The target is a bacterial C4-type zinc ribbon domain-containing protein.

Target sequence: MKGKMNPQVTILLKLHKLEKNGNGVGKVKDFRSLEKHLDPTLLKRYQKLKERKGTAVAVLENGVCSGCQMVYPDSHEMLRYKNFIRTCEYCGRLLVVTERASKTSVA

Starting antibody Fv, numbered sequentially along each chain: VH: EVQLQQSGPELVKPGASVKMSCKASGYTFTSGSMHWVKQKPGQGLEWIGYIVPANGNTKYNEKFKGKATLTSDKSSSTAYMELSSLTSEDSAVYYCARLDPDHYWGQGTLVTVSA VL: DIVMTQSPATLSVTPGDRVSLSCRASQSVQVNLHWYRQKSHESPRLLIKYASFLESGIPSRFSGSGSGSDFTLSINSVEPEDVGVYYCQNTFDTPYTFGSGTKLEIK

Backbone model:
């Protein structure tokens, strides 16, 4: 069995995928169906970020925040704490590190 | 190794300002943020705010807006905090710290406000 | 602001005792909670990060548990060197508040 993943992270990753595909009118139901499963404090942050920045969720890709493109030079340490919900200190987005999104070595 | 070296103790008069420094080494200074924490003698820890050296962005605890001003200098890898309009309530040890992903703390700067 | 409430305020123990320190957040902080020990005249020392991850160089008698709003730091056999004040800190959302601390004393 794979390690236990925080269900909130799973929801954020699905929302991230929807955000990458744009915010068309036909997707409003898809966003709302996922958003209803977020904890209240996460939902509030998610909605505020989405309104202000267009996207609310970022992943760490090759040591880079996918939301703002700022570099995390010590990203290899972040790989030790996968599936946690962080805040990108550069742009404020909800930042998630996963095995798939963070496969590239920085060492 | 990561080191955060803070400036020496300050004895200052009420109403004055003081500016202290935190020199970083052993990591990329523009990576992430530098945090500041207050501890009054015999009391707990209060988070003041952070600065992001890469772009100069700051975030303050509302309690310290107008009291603390955070700046940094990338060329010297140094973060600064200025405290204004000092009162006896500002007498404390002030720490700089790196909090995510690794946690490193400076040794603290003692500020004593004395008439 | 997320308020971090620690209990008890003071814990007086005998070496070898098993102890538990409580930290309660006023809102969910997910697992973005860290434990520090501060000895007299020293900077805080990280013990546990992300609720349950033991920091390198910290004795295995220390452990952390919890998620959301209720967290526990446990010491399974207290040693005289464990005297100090223990703080929890939220890093989920700003302000990154600390608890008021638990002072651990030896009888």
């Amino acid at each position: 069995m794979k390690g236990k993943m925080n269900p909130q992270v799973t929801i954020l990753l699905k929302l991230h995928k929807l955000e990458k595909n744009g915010n068309g009118v036909g997707k409003v139901k898809d966003f709302r169906s996922l958003e209803k499963h977020l904890d209240p404090t996460l939902l509030k942050r998610y909605q505020k970020l989405k309104e202000r920045k267009g996207t609310a969720v970022a992943v760490l890709e090759n040591g880079v925040c996918s939301g703002c493109q700022m570099v995390y030079p010590d990203s290899h340490e972040m790989l030790r704490y996968k599936n946690f919900i962080r805040t990108c200190e550069y742009c404020g987005r909800l930042l998630v590190v996963t095995e798939r999104a963070s496969k590239t070595s920085v060492a | 190794e990561v080191q955060l070296q803070q400036s020496g103790p300050e004895l200052v008069k009420p109403g004055a300002s003081v500016k202290m420094s935190c020199k970083a080494s052993g990591y990329t200074f523009t990576s992430g943020s530098m945090h500041w924490v207050k501890q009054k003698p015999g009391q707990g820890l209060e988070w003041i705010g952070y600065i992001v050296p890469a772009n100069g962005n700051t975030k303050y605890n509302e309690k310290f807006k107008g009291k603390a001003t955070l700046t940094s200098d990338k060329s010297s890898s140094t973060a600064y905090m200025e405290l204004s309009s000092l009162t006896s309530e500002d007498s404390a040890v002030y720490y700089c710290a790196r909090l995510d992903p690794d946690h490193y703390w400076g040794q603290g700067t003692l500020v004593t406000v004395s008439a | 602001d997320i308020v971090m409430t620690q209990s008890p305020a003071t814990l007086s123990v005998t070496p070898g005792d098993r102890v538990s320190l409580s930290c309660r957040a006023s809102q969910s902080v997910q697992v973005n909670l860290h434990w520090y020990r501060q000895k007299s005249h020293e900077s805080p020392r990280l013990l546990i990060k992300y609720a349950s991850f033991l920091e390198s160089g910290i004795p295995s008698r220390f452990s952390g548990s919890g998620s959301g709003s209720d967290f526990t730091l446990s010491i399974n056999s207290v040693e005289p060197e464990d005297v100090g004040v223990y703080y929890c800190q939220n890093t989920f959302d700003t302000p990154y508040t600390f608890g008021s601390g638990t002072k651990l004393e030896i009888k």

All structures and binding outcomes here come from computational prediction, and none has been measured in an experiment.

The first variant changes heavy-chain Thr28 to Trp, light-chain Tyr50 to Thr and light-chain Phe92 to Trp. Thr28 has no steady contact. Tyr50 lies against target Tyr81 and Phe84 and hydrogen-bonds to Arg86, while Phe92 meets target Leu42 and hydrogen-bonds through its backbone to Arg45. The variant is expected to be a much weaker binder than the starting design. It cannot be placed reliably on the target, and no single replacement can be blamed.

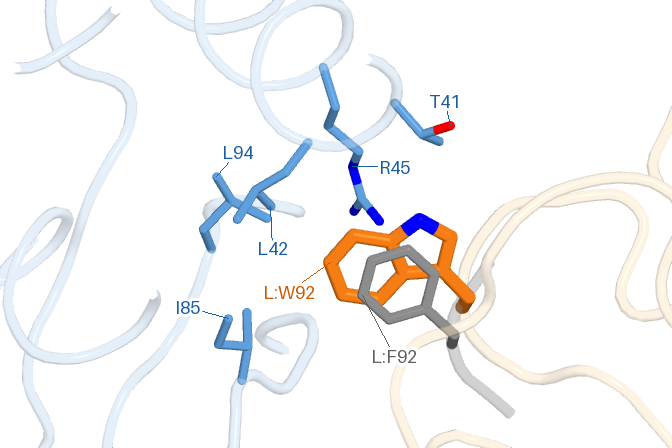
Light-chain Phe92 to Trp near target Leu42, Arg45 and Leu94, with the old side chain gray, the new one orange and target residues blue. Only one of the repeated predictions is pictured each time, with dashes for its possible hydrogen bonds; the text goes by what most predictions agree on, which may be fewer bonds.

The next variant changes heavy-chain Asp100 to Trp in CDR-H3, where the aspartate only grazes target Arg86 and Glu89. Predicted affinity increases. The tryptophan rests against target Tyr72, Met78 and Glu89, and light-chain Phe92 gains contact with target Leu94. Burying a broad ring and removing a negative charge near Glu89 probably outweigh the losses elsewhere, which include a hydrogen bond from light-chain Gln30 to target Asp39. Trp100 is carried forward in the best design so far.

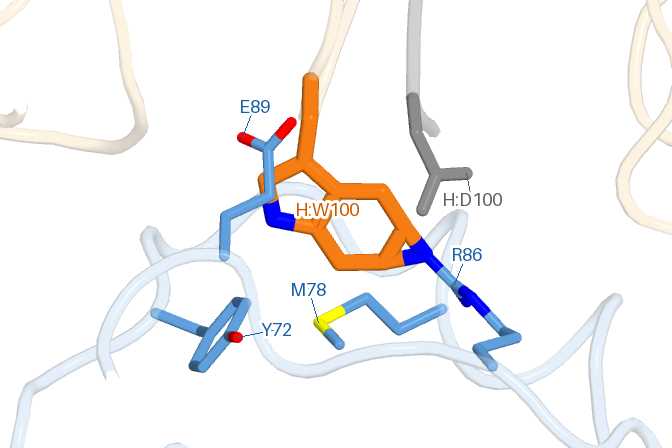
Heavy-chain Asp100 to Trp, with target Tyr72, Met78, Arg86 and Glu89.

Heavy-chain Asn55, a CDR-H2 residue with no steady target contact, is then changed to Phe. The modelled interaction gets much weaker. No dependable binding arrangement emerges, and the contacts do not explain why. Evidently a position that touches nothing is not necessarily free to change.

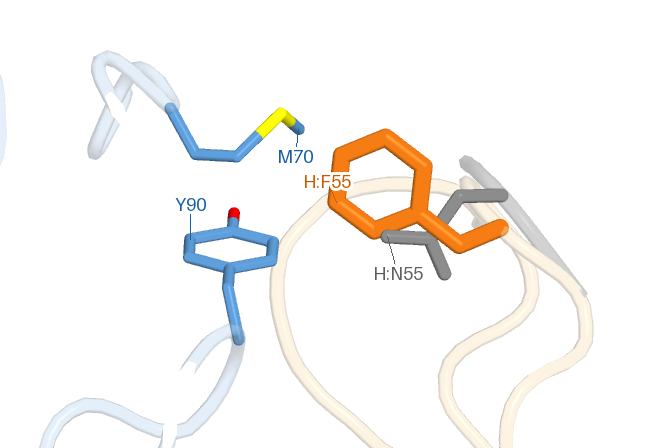
Heavy-chain Asn55 to Phe, with target Met70 and Tyr90.

Three light-chain replacements come together: Ser28 to Asp, Gln30 to Met and Phe92 to Tyr. Ser28 brushes target Thr41, and Gln30 hydrogen-bonds to target Asn6 and touches Ile85. Phe92 sits against target Ile85 and Leu94, with backbone hydrogen bonds to Arg45 and Thr87. The combination is predicted to impair binding severely. Its position on the target is uncertain. Losing the glutamine amide or bringing a hydroxyl into nonpolar surroundings could contribute, but neither is tested alone.

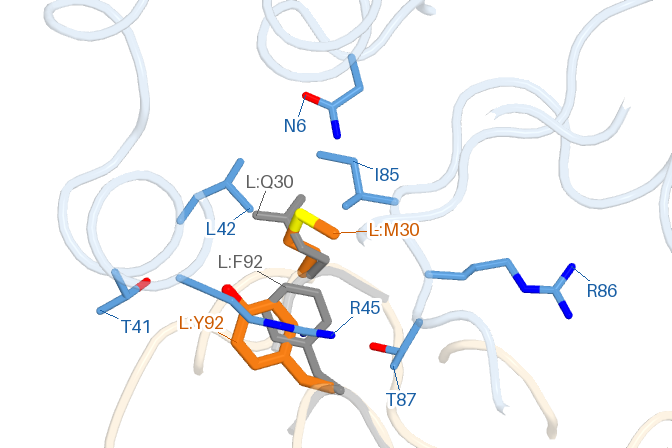
Light-chain Phe92 to Tyr and Gln30 to Met, overlaid on the earlier design's pose, with target Asn6, Leu42, Arg45, Ile85 and Thr87.

In CDR-H2, heavy-chain Val52 to Arg replaces a small branched side chain that leans on target Tyr90. Predicted affinity decreases. The arginine touches target Glu89 and Tyr90 and hydrogen-bonds to their backbone, but the backbone hydrogen bond from heavy-chain Gly32 to Tyr90 disappears. The new bonds may not repay that loss and the cost of confining a long, charged side chain.

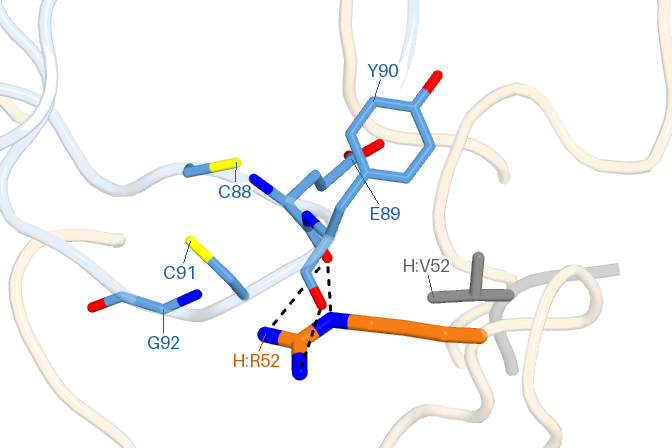
Heavy-chain Val52 to Arg, with target residues Cys88 through Gly92.

Light-chain Asn32 to Ala shortens a CDR-L1 residue that hydrogen-bonds to the backbone of target Ile85 and touches Arg86. This replacement alone is predicted to weaken binding greatly. The model no longer settles on a convincing complex. Alanine has no side-chain group that can make the bond, which suggests that the asparagine amide helps fix the light chain on the target.

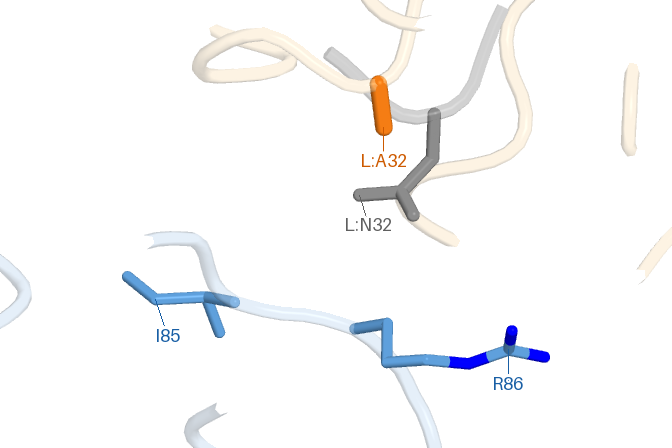
Light-chain Asn32 to Ala, with target Ile85 and Arg86.

Another light-chain variant combines Ser28 to Pro, Tyr50 to His and Phe53 to Leu. Ser28 lies just within reach of target Thr41, Tyr50 contacts target Tyr81, Phe84 and Arg86, and Phe53 covers target Arg80, Tyr81 and Phe84. The modelled interaction gets far weaker. Pro28 remains marginal, and His50 keeps both aromatic neighbours and hydrogen-bonds to Arg86, but Leu53 reaches only Phe84. Light-chain Phe92 also loses target Leu94. Thinner nonpolar contact may be responsible, and a new salt bridge from heavy-chain Asp102 to target Arg80 does not compensate.

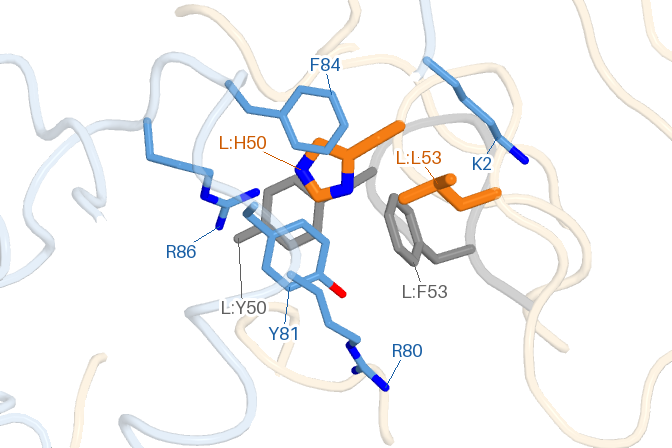
Light-chain Tyr50 to His and Phe53 to Leu, with target Arg80, Tyr81, Phe84 and Arg86.

Heavy-chain Gly32 to Trp is tried with light-chain Asn32 to Glu and Phe53 to Gln. The glycine backbone hydrogen-bonds to target Tyr90, the asparagine binds the backbone of target Ile85, and the phenylalanine lies over target Arg80, Tyr81 and Phe84. Predicted affinity decreases sharply. With no trustworthy placement, the cause is open: tryptophan may crowd a close backbone approach, glutamate cannot donate a hydrogen bond as asparagine does, and glutamine offers less nonpolar surface.

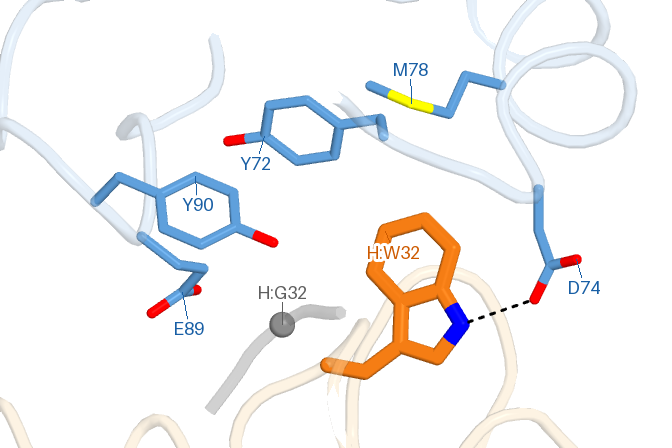
Heavy-chain Gly32 to Trp, with target Tyr72, Asp74, Met78, Glu89 and Tyr90.

Light-chain Tyr96 to Phe removes just a hydroxyl from a CDR-L3 residue in faint contact with target Thr87. The variant is expected to be a weaker binder. Phe96 has no steady target contact, and light-chain Phe92 loses target Leu94. The hydroxyl may help position the loop, although the contacts give little direct evidence.

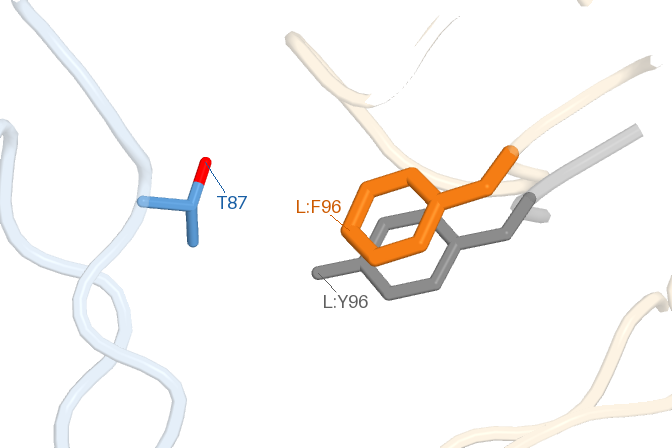
Light-chain Tyr96 to Phe, with target Thr87.

The following variant combines heavy-chain Asn55 to Met with light-chain Tyr50 to Trp and Tyr96 to Phe. Asn55 has no lasting partner, Tyr50 rests on target Tyr81, Phe84 and Arg86, and Tyr96 grazes target Thr87. Together these are predicted to weaken binding substantially. The binding geometry is unresolved. Phe96 is already unfavorable alone, but this variant cannot show what the other replacements add.

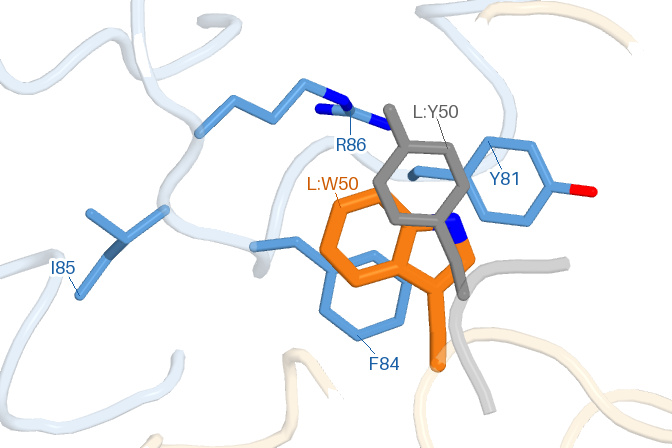
Light-chain Tyr50 to Trp, with target Tyr81, Phe84, Ile85 and Arg86.

Light-chain Tyr50 to Trp is next made by itself, enlarging the CDR-L2 ring that meets target Tyr81, Phe84 and Arg86. Predicted affinity decreases steeply. Tryptophan keeps the same partners and some contacts appear elsewhere, yet light-chain Phe92 again loses target Leu94. The larger ring may shift how the light chain sits, though the contacts do not account for so large a drop.

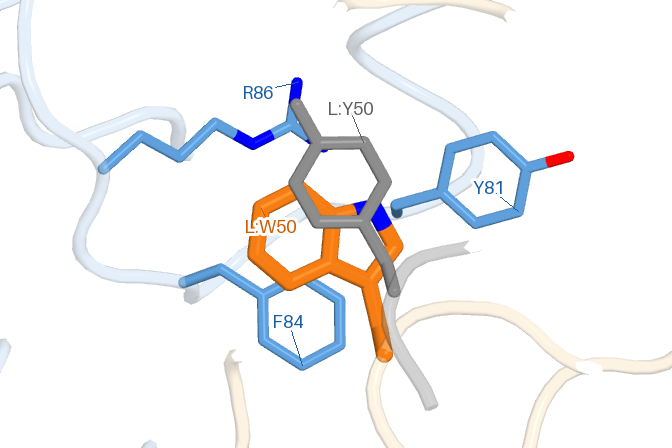
Light-chain Tyr50 to Trp as a single replacement, with target Tyr81, Phe84 and Arg86.

Heavy-chain Tyr50 to Asn and Ala54 to Pro are combined with light-chain Phe53 to Ile. Heavy-chain Tyr50 only skims target Glu89, Ala54 skims target Met70, and Phe53 lies against target Arg80, Tyr81 and Phe84. This set is predicted to improve binding. Asn50 stays peripheral, Pro54 makes fuller contact with Met70, and Ile53 retains Tyr81 and Phe84, while light-chain Tyr50 loses Tyr81. Proline may add nonpolar contact and stiffen CDR-H2, but the gain cannot be assigned to any one replacement. All three are carried forward, with Trp100, in the best design so far.

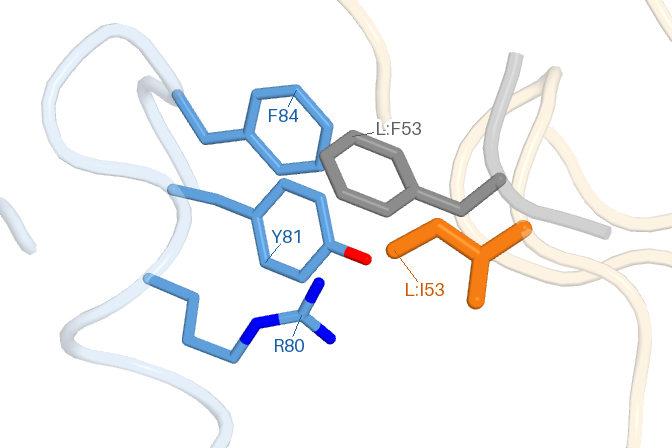
Light-chain Phe53 to Ile, with target Arg80, Tyr81 and Phe84.

On that background, heavy-chain Trp100 to Arg joins light-chain Gln30 to Phe and Asn32 to Val. Trp100 contacts target Tyr72, Met78 and Glu89, Gln30 touches target Ile85, and Asn32 hydrogen-bonds to the Ile85 backbone. The result is expected to be a far weaker binder. Where it would sit is unclear. It gives up both the tryptophan ring and the asparagine amide, each supported by an earlier single replacement, so either loss could matter.

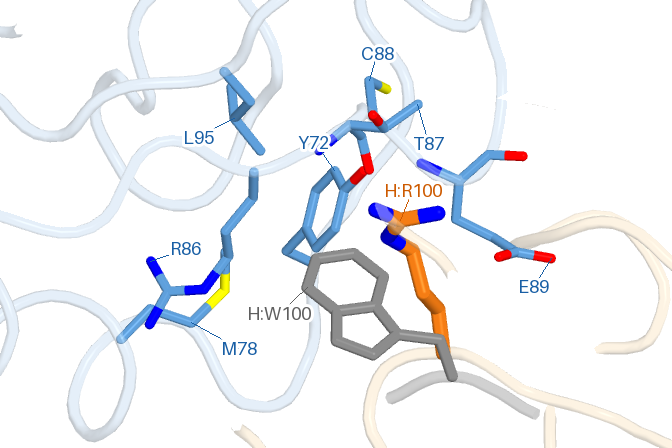
Heavy-chain Trp100 to Arg, overlaid on the earlier design's pose, with target Tyr72, Met78, Arg86 and Glu89.

Light-chain Tyr50 to Asn puts a small amide in place of the ring that now lies against target Phe84 and Arg86. The modelled interaction gets weaker. Asn50 touches target Tyr81 instead and reaches neither former partner. Since tryptophan is also unfavorable here, the position probably depends on the particular size and shape of tyrosine.

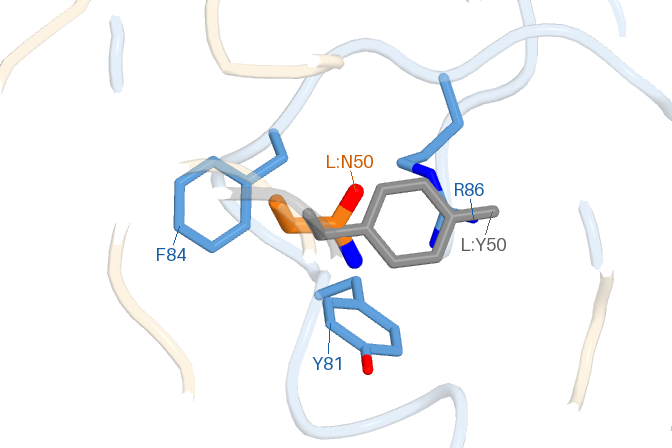
Light-chain Tyr50 to Asn, with target Tyr81, Phe84 and Arg86.

A further light-chain variant changes Tyr50 to Arg, Ile53 to His and Tyr96 to Ile. Tyr50 meets target Phe84 and Arg86, Ile53 meets target Tyr81 and Phe84, and Tyr96 lightly touches target Thr87. These replacements are predicted to impair binding heavily. The model finds no reliable arrangement. A positive charge beside Arg86 and a more polar residue on the aromatic patch are plausible liabilities, but their effects cannot be separated.

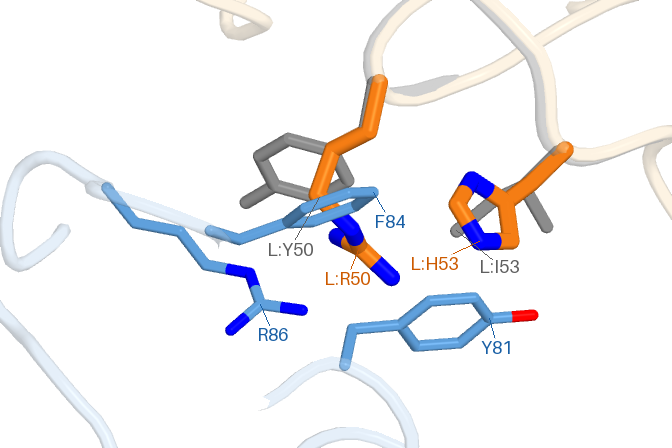
Light-chain Tyr50 to Arg and Ile53 to His, overlaid on the earlier design's pose, with target Tyr81, Phe84 and Arg86.

The best design overall carries heavy-chain Tyr50 to Asn, Ala54 to Pro and Asp100 to Trp, plus light-chain Phe53 to Ile. It is expected to be a much stronger binder than the starting design, although its modelled interface is only moderately certain.

Final sequences: VH: EVQLQQSGPELVKPGASVKMSCKASGYTFTSGSMHWVKQKPGQGLEWIGNIVPPNGNTKYNEKFKGKATLTSDKSSSTAYMELSSLTSEDSAVYYCARLWPDHYWGQGTLVTVSA VL: DIVMTQSPATLSVTPGDRVSLSCRASQSVQVNLHWYRQKSHESPRLLIKYASILESGIPSRFSGSGSGSDFTLSINSVEPEDVGVYYCQNTFDTPYTFGSGTKLEIK

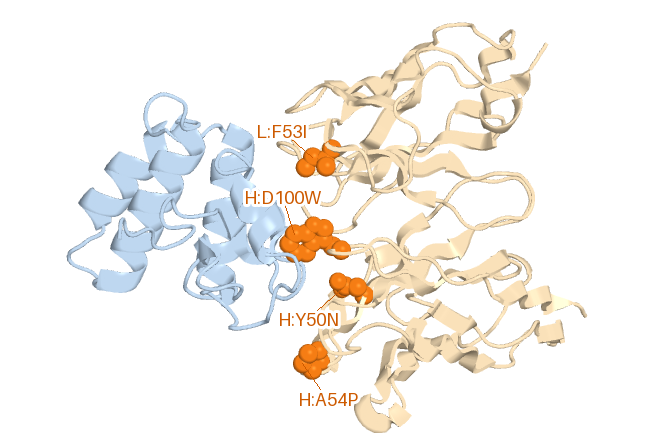
The whole final complex, with the target pale blue, the binder pale orange and side chains that differ from the start as orange spheres.

On the heavy chain, the predictions favor a large aromatic residue at position 100, against target Tyr72 and Met78. Compact Val52 and the Gly32 backbone engage target Tyr90, while Ser33 and His35 hydrogen-bond to target Glu89. Pro54 against target Met70 is favored as part of a set with heavy-chain Asn50 and light-chain Ile53.

On the light chain, the predictions favor Asn32 for its bond to the target Ile85 backbone, Tyr50 against target Phe84 and Arg86, and a nonpolar residue at 53 covering target Tyr81 and Phe84. Phe92 meets target Leu42 and Leu94, and the Leu94 contact is lost in several variants predicted to be weaker. Salt bridges from Asp93 to target Arg45 and Lys48, and from Lys49 to target Glu77, are modelled but not tested by replacement.

The predictions argue against resizing light-chain Tyr50, removing the light-chain Asn32 amide or Tyr96 hydroxyl, and placing arginine at heavy-chain 52 or phenylalanine at heavy-chain 55. Overall they favor close-fitting nonpolar contact that preserves the hydrogen bond from light-chain Asn32 and the close approach to target Tyr90.